A nanobody against the nucleoid-associated protein SBA7_120042

The surface that this nanobody covered on SBA7_120042, a nucleoid-associated protein from Acidobacteriota, comprised a glycine-rich loop and neighbouring helices bearing both nonpolar and charged side chains. All structures and binding effects described here were predicted by computation, not measured.

Target sequence: MGGLNLQELMSQAKKQYEVLQKKMEQIVVEGSSGGGSVVVKMDGRKQVLSVKIEPEAVKGGDVEMLQDLVAAAINGAGRRVDEAMQSSVGGMLGGMGLPGM

Starting nanobody: QVQLVESVGGLVQPGDSLRLSCAASGPTRRYVIWAWFRQVPGKEREFVSHILFYGKTDYADSVEGRFTISRDSAKRTVYLQMNTLAPEDTAAYYCAAGHPNDEDPRLPGGYDSWGQGTLVTVSS

Modelled complex:
């Protein structure tokens, strides 16, 4: 059997990249903070899809508190993306024998 | 940091009411949530109630309708009004407070400050 040529390797890599991108877009998680005062939706590419802030949480006018709540919700959503990606992408990459080894 | 001190609990009869208070000292300005948890010996701490900084409340199913959490920000005090007490409410009650975080507020992990606990005994 002849070896793989460069164009065939690049075509297969592109196809696997497209599959990975599609899986990432299909992962949607929520992060929340302050008992639901701020809720962030995020996809597997870590794109923020929405931010919901309870109006009652804003009316006190404490901007620093609101900033801390938003940061916590974003970080929580990011962690949940990482967990979801590990189960989905880790299975795919683990079958190829690549990560952690 | 913030210090939390619960009021003295007590020994009461089934059907009685009791009000717990939790006074805070130190910088409470960045706390967004205050809660009560309880613990029966040999069991994990369980959620009772919480109140958010803007007044929204939540209750465990076992206490909803009987217990009421409230907060007086001027006195830096959180209260738990416990009505229609039953023997299954016997526990050590803990006050807790937390900064902004992404933890489940029904779980103890999101709370940075804890009181030492106060015993409530309901007997017949």
């Amino acid at each position: 059997m002849g070896g793989l040529n460069l164009q065939e390797l690049m075509s297969q890599a592109k196809k696997q990249y497209e599959v990975l991108q599609k899986k990432m877009e299909q992962i949607v998680v929520e992060g929340s903070s302050g008992g639901g005062s701020v809720v962030v939706k995020m996809d597997g590419r870590k794109q923020v899809l929405s931010v919901k802030i309870e109006p009652e949480a804003v009316k006190g006018g404490d901007v620093e508190m609101l900033q801390d709540l938003v940061a916590a919700a974003i970080n929580g959503a990011g962690r949940r993306v990482d967990e979801a990606m590990q189960s989905s992408v880790g299975g795919m990459l683990g079958g190829m024998g690549l990560p952690g080894m | 940091q913030v210090q939390l001190v619960e009021s003295v609990g007590g020994l009461v009869q089934p059907g009685d009411s009791l009000r717990l208070s939790c006074a805070a000292s130190g910088p409470t300005r960045r706390y967004v949530i205050w809660a009560w948890f309880r613990q029966v010996p040999g069991k994990e701490r369980e959620f009772v109630s919480h109140i958010l900084f803007y007044g929204k409340t939540d209750y465990a199913d076992s206490v909803e309708g009987r217990f009421t959490i409230s907060r007086d920000s001027a006195k830096r005090t959180v209260y738990l009004q416990m009505n229609t007490l039953a023997p299954e409410d016997t526990a050590a009650y803990y006050c807790a407070a937390g900064h902004p975080n992404d933890e489940d507020p029904r779980l103890p992990g999101g709370y940075d400050s804890w009181g030492q606990g106060t015993l409530v005994t309901v007997s017949s």

Numbering runs sequentially along each chain rather than by an antibody convention. Each mutant was made from, and compared with, the current lead, the best design up to that point.

The first mutant combined F53M and Y54R in CDR2. Binder F53 had rested on target A57, M65 and L69, and Y54 on target E56 and A57. With both changes, predicted binding fell sharply, and no reliable bound arrangement emerged. Losing two aromatic rings may have removed too much packing surface, though their effects could not be separated.

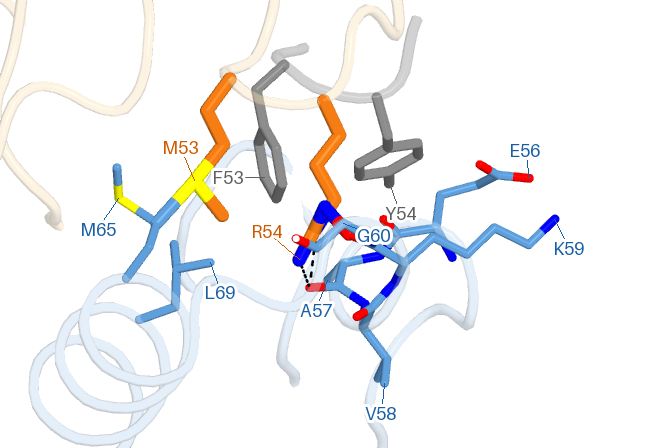
F53M and Y54R near target E56, A57, M65 and L69, with old side chains in gray, new ones in orange and target residues in blue. In every panel, a dashed line is a polar contact in that particular model; the description keeps to bonds found in a majority of the models.

V32I in CDR1 was paired with N101D in CDR3. Binder V32 had touched target M65 and L69, while N101 shared a backbone hydrogen bond with target G34. This mutant was predicted to grip the target less well and could not be placed on it with confidence. Extra bulk at 32 or the new charge at 101 could have been responsible.

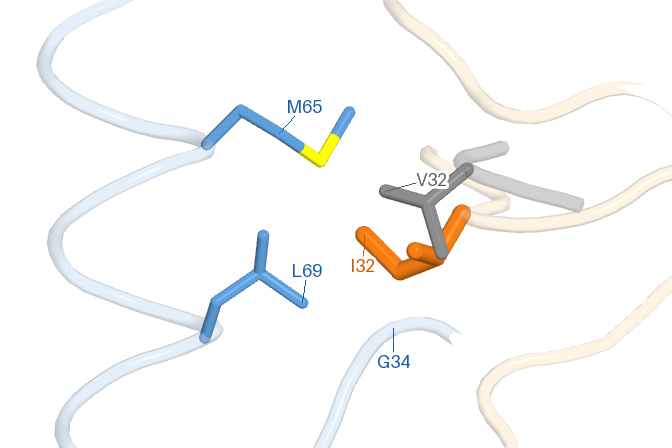
V32I beside target G34, M65 and L69.

H99L replaced a CDR3 histidine that had no consistent contact with the target. Once it was made, the predicted interaction strengthened, and this mutant became the current lead. The leucine also stayed off the target, but binder I33 gained contact with target G34 and R30 with target E64, while L52 left target G35. The benefit was probably indirect, perhaps through the way the loops settled.

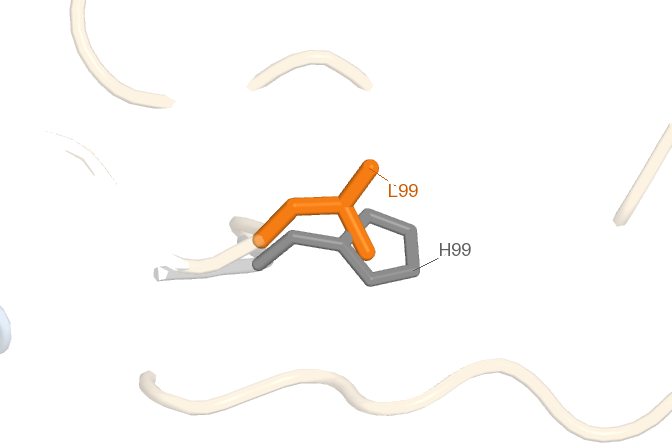
H99L, with no target residue close enough to draw.

R106Y altered another CDR3 residue without a lasting target contact. The model suggested that it hindered recognition. The tyrosine found no partner, a salt bridge to target E64 passed from binder R30 to R29, and binder N101 lost its backbone bond to target G34. The arginine may have helped hold the loop in shape.

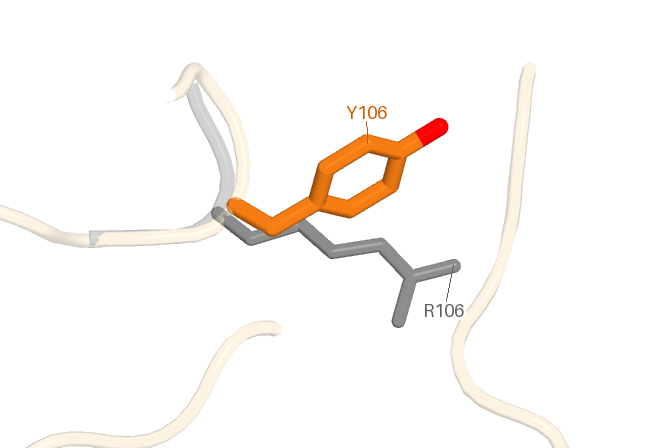
R106Y, with no target residue near enough to show.

V32A came together with G98A. Binder V32 lay against target M65 and L69, whereas G98 in CDR3 made no regular contact. The pair appeared to improve predicted binding and joined H99L in the current lead. A32 touched only target M65, A98 stayed clear of the target, and binder R30 let go of target E64. A smaller residue at 32 may have eased the fit, or alanine at 98 may have stiffened CDR3; neither was tested alone.

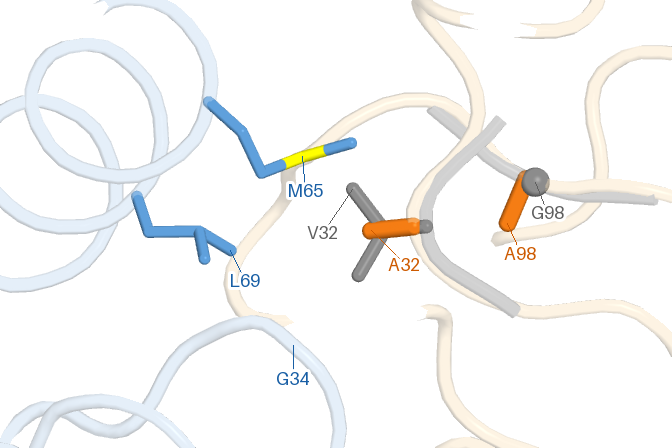
V32A and G98A, with target G34, M65 and L69.

L52P changed a CDR2 leucine that, in the current lead, again lay on target G35. Swapping in proline gave a much weaker predicted binder. P52 only grazed target G34 and S37. Binder Y54 gained contacts with target S37 and L69, but F53 lost target A57 and L69, and P105 lost target G35. Proline's constrained backbone probably distorted CDR2 and displaced the phenylalanine.

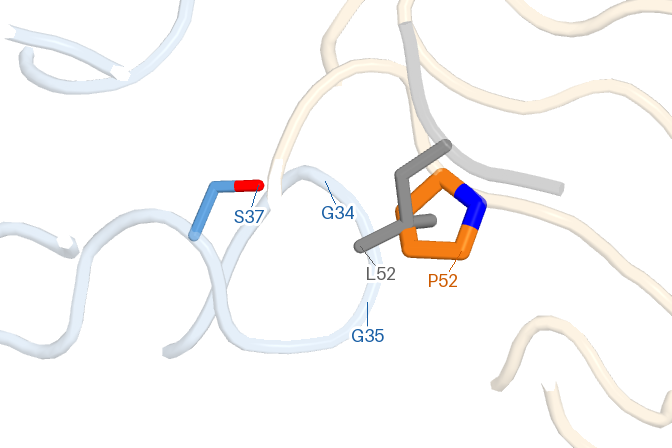
L52P beside target G34, G35 and S37.

R30N removed the CDR1 arginine that formed a salt bridge with target D68. Predicted binding stayed about level, and the current lead was retained. N30 merely brushed target M65. The salt bridge apparently contributed little, as is common when water competes for exposed charges.

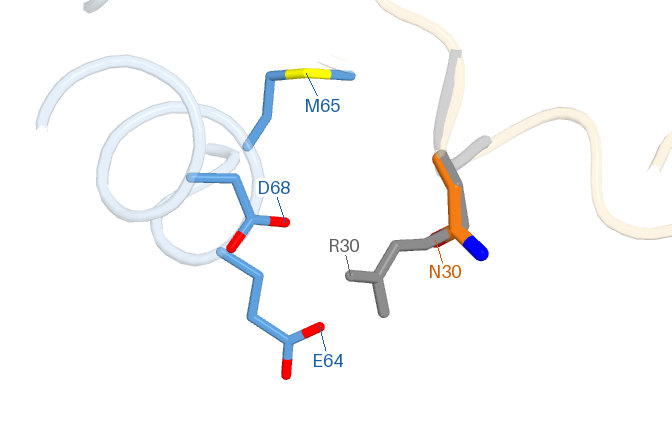
R30N near target E64, M65 and D68.

R30Y and F53W together replaced that arginine and the phenylalanine seated on target A57, M65 and L69. This mutant was expected to grip about as well as the current lead and was not adopted. Y30 hardly reached target M65, while W53 kept the phenylalanine's partners and added target S37 and L66. The site seemed to accommodate a larger ring, with no net gain in this pairing.

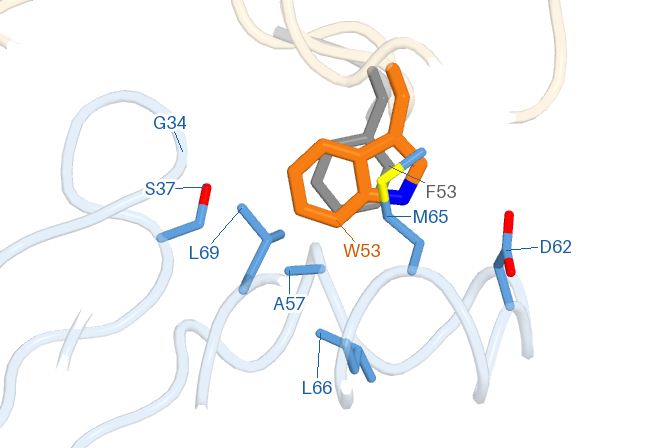
F53W among target S37, A57, M65, L66 and L69.

Y54N replaced the binder tyrosine lying across target E56 and A57. Once this change was made, the modelled interaction was undermined. N54 kept E56 but lost A57, and a new salt bridge between binder R30 and target D62 did not compensate. The short amide probably covered too little of the helix.

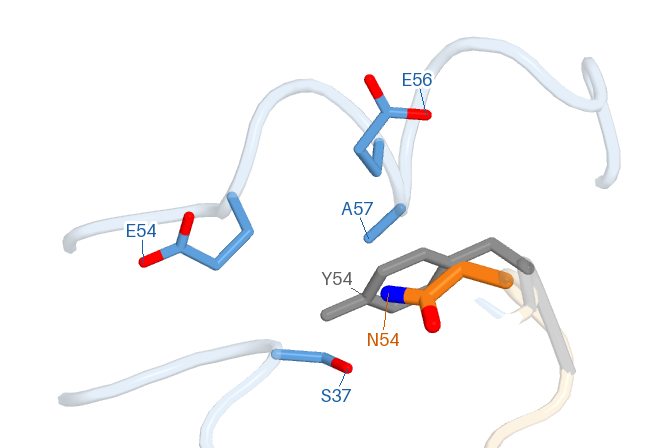
Y54N near target S37, E54, E56 and A57.

F53V on its own removed the ring that contacted target A57, M65 and L69. The model suggested that this severely hindered recognition. V53 made only glancing contact with M65. Valine is hydrophobic too, but it was evidently too short to fill this nonpolar patch.

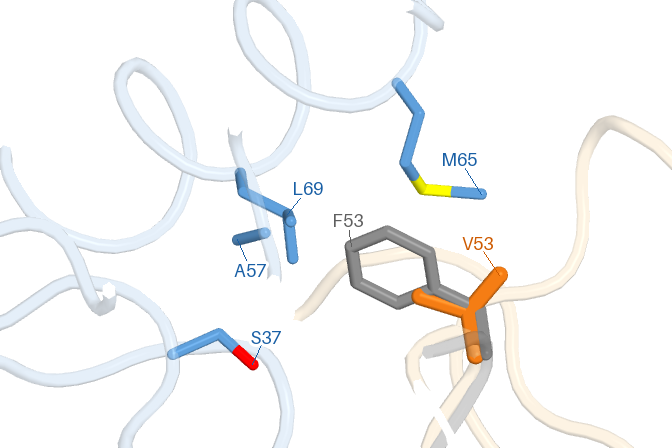
F53V facing target S37, A57, M65 and L69.

Y54Q put a longer amide in place of the tyrosine on target E56 and A57. It appeared to impair predicted binding. Q54 kept both partners and added a hydrogen bond to target S37, so the contacts alone did not explain the loss. A broad, rigid ring may pack here better than a flexible polar chain.

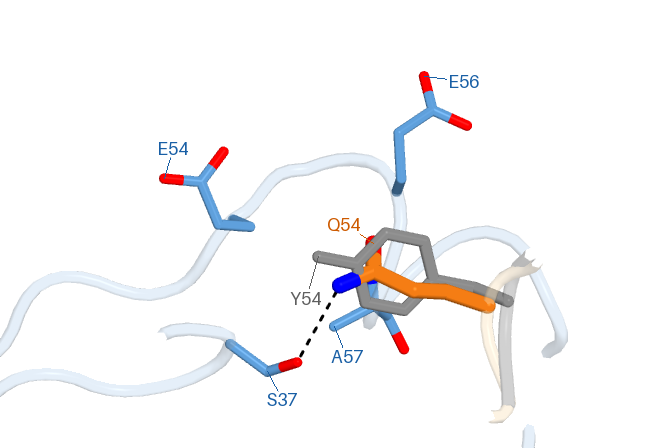
Y54Q near target S37, E54, E56 and A57.

F53V was then combined with P100D. Binder F53 had covered target A57, M65 and L69, and P100 in CDR3 had rested on target D68 and L69. The result was a far weaker predicted binder with no dependable placement. An aspartate might be repelled by target D68, but F53V alone had already been very damaging, so the cost of P100D remained unknown.

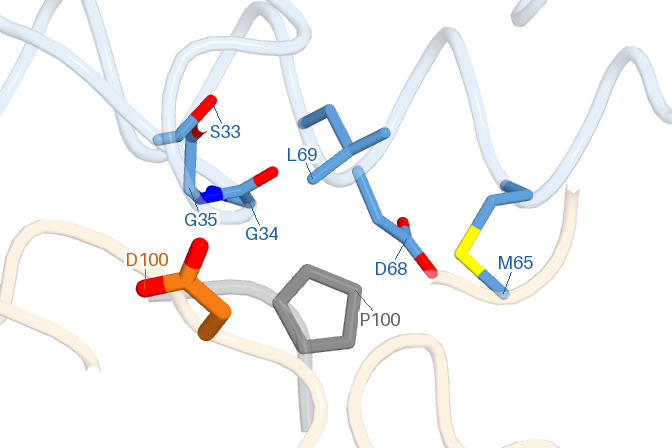
P100D laid onto the earlier design's pose, near target G34, M65, D68 and L69.

R29K accompanied N101M. Binder R29 in CDR1 had lightly touched target D62 and M65, and N101 was bonded through its backbone to target G34. With these changes, predicted binding went down. K29 had no persistent contact, M101 kept the backbone bond, and binder R30 and D102 gained links to target E64 and R80, respectively. These contacts offered no clear explanation for the decline.

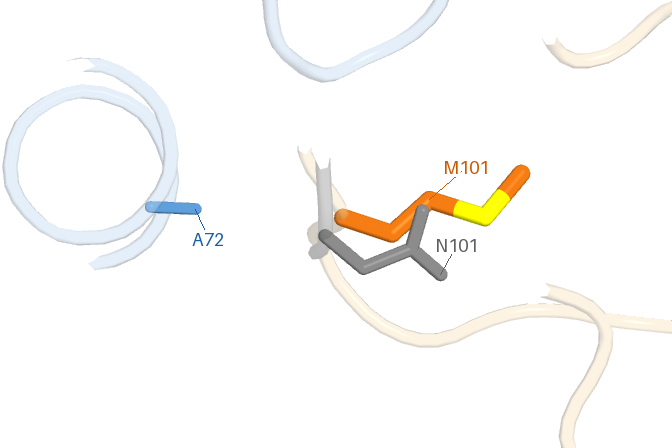
N101M beside target A72.

I33L was made with Y54D. Binder I33 in CDR1 had leaned on target G34, and Y54 on target E56 and A57. This mutant had a poorer predicted grip. L33 drew away from the target, and D54 touched only E56. Losing the ring and placing an acid beside a glutamate were plausible causes, although I33L may have contributed.

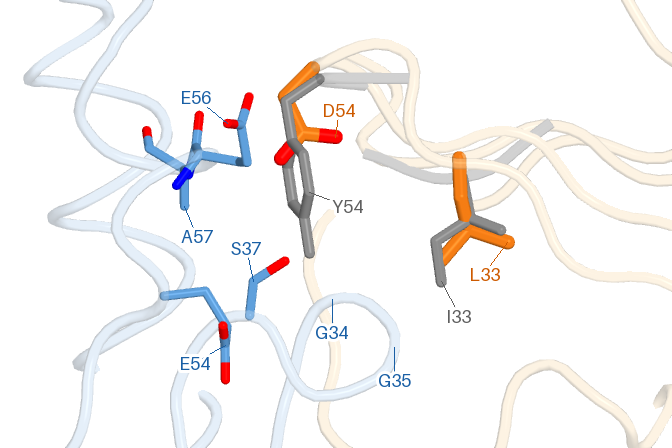
I33L and Y54D near target G34, E56 and A57.

D102P replaced a CDR3 aspartate that touched target G76 and formed a salt bridge with target R79. The predicted interaction was essentially preserved, and the current lead stood. P102 still touched G76, while binder E103 took over the bridge to R79, which may explain the tolerance.

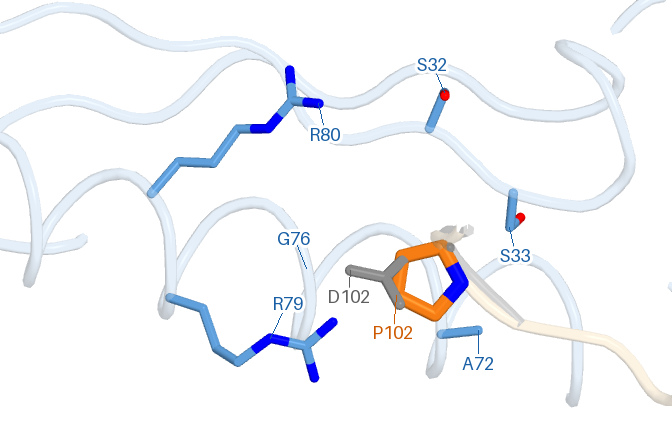
D102P near target A72, G76, R79 and R80.

Y54L and D102K altered both the tyrosine on target E56 and A57 and the aspartate at target G76 and R79. The model suggested that recognition suffered greatly. L54 kept the tyrosine's partners, but K102 instead made backbone bonds to target G34 and G35, and binder N101 lost its own to G34. Repulsion between the lysine and target R79 may have shifted CDR3, compounding the loss of the ring.

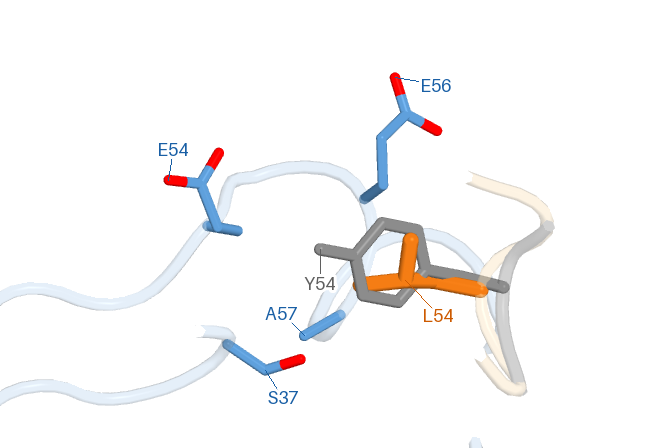
Y54L near target S37, E54, E56 and A57.

E103L changed a CDR3 glutamate that had no stable target contact in the current lead. It appeared to have little effect on predicted binding and was not kept. The leucine likewise made no contact, suggesting that this side chain mattered little while binder D102 paired with target R79.

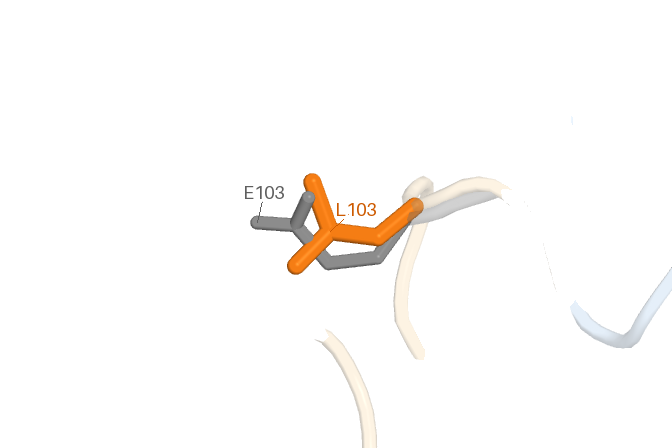
E103L, with no target residue within drawing range.

A32L enlarged the binder alanine that touched target M65. Swapping in leucine produced a much weaker predicted binder, even though L32 reached target G34, M65 and L69 and binder Y54 gained a hydrogen bond to target S37. The added contacts probably reflected crowding, consistent with the earlier results for mutants containing isoleucine or alanine here.

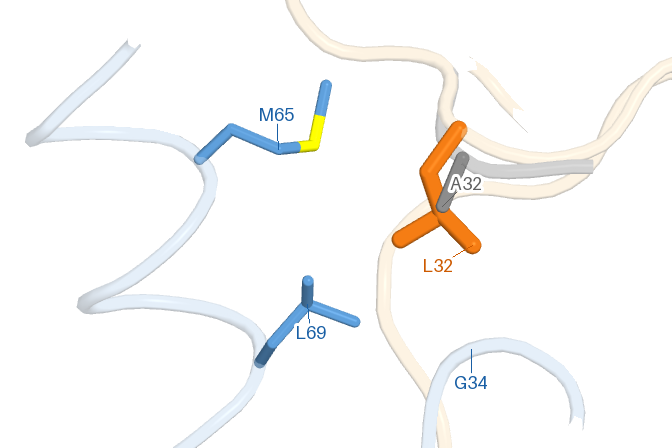
A32L against target G34, M65 and L69.

The best design overall carried V32A, G98A and H99L. It was predicted to bind far better than the starting nanobody, with moderate confidence in its modelled interface.

Final nanobody: QVQLVESVGGLVQPGDSLRLSCAASGPTRRYAIWAWFRQVPGKEREFVSHILFYGKTDYADSVEGRFTISRDSAKRTVYLQMNTLAPEDTAAYYCAAALPNDEDPRLPGGYDSWGQGTLVTVSS

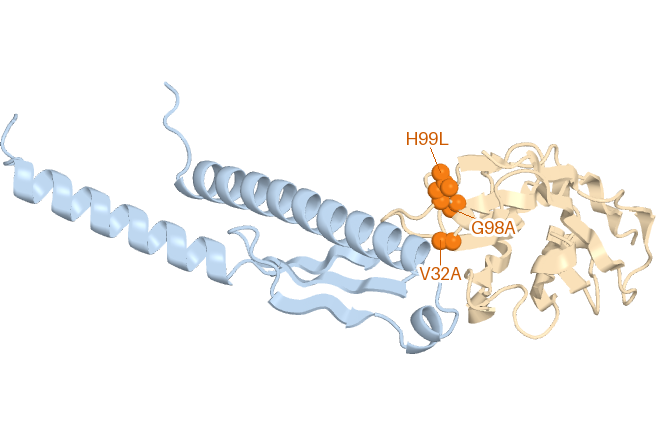
The final complex, with the target in pale blue, the binder in pale orange and the side chains that differ from the start as orange spheres.

For this target, the predictions favored a large aromatic residue at binder position 53, covering target A57, M65 and L69, and tyrosine at 54 across target E56 and A57. They favored a small residue at 32 beside target M65 and, away from direct contact, leucine at 99, with alanine at 98 supported only alongside V32A. Binder I33, L52 and P105 lay on the target's G34–G35 loop, N101 bonded to its backbone, and P100 covered target D68 and L69. Binder R30 was replaceable, as was D102 when a neighbouring acid could meet target R79. The predictions argued against bulk at 32, proline at 52, a short side chain at 53, loss of the ring at 54, tyrosine at 106 and, less certainly, a positive charge at 102.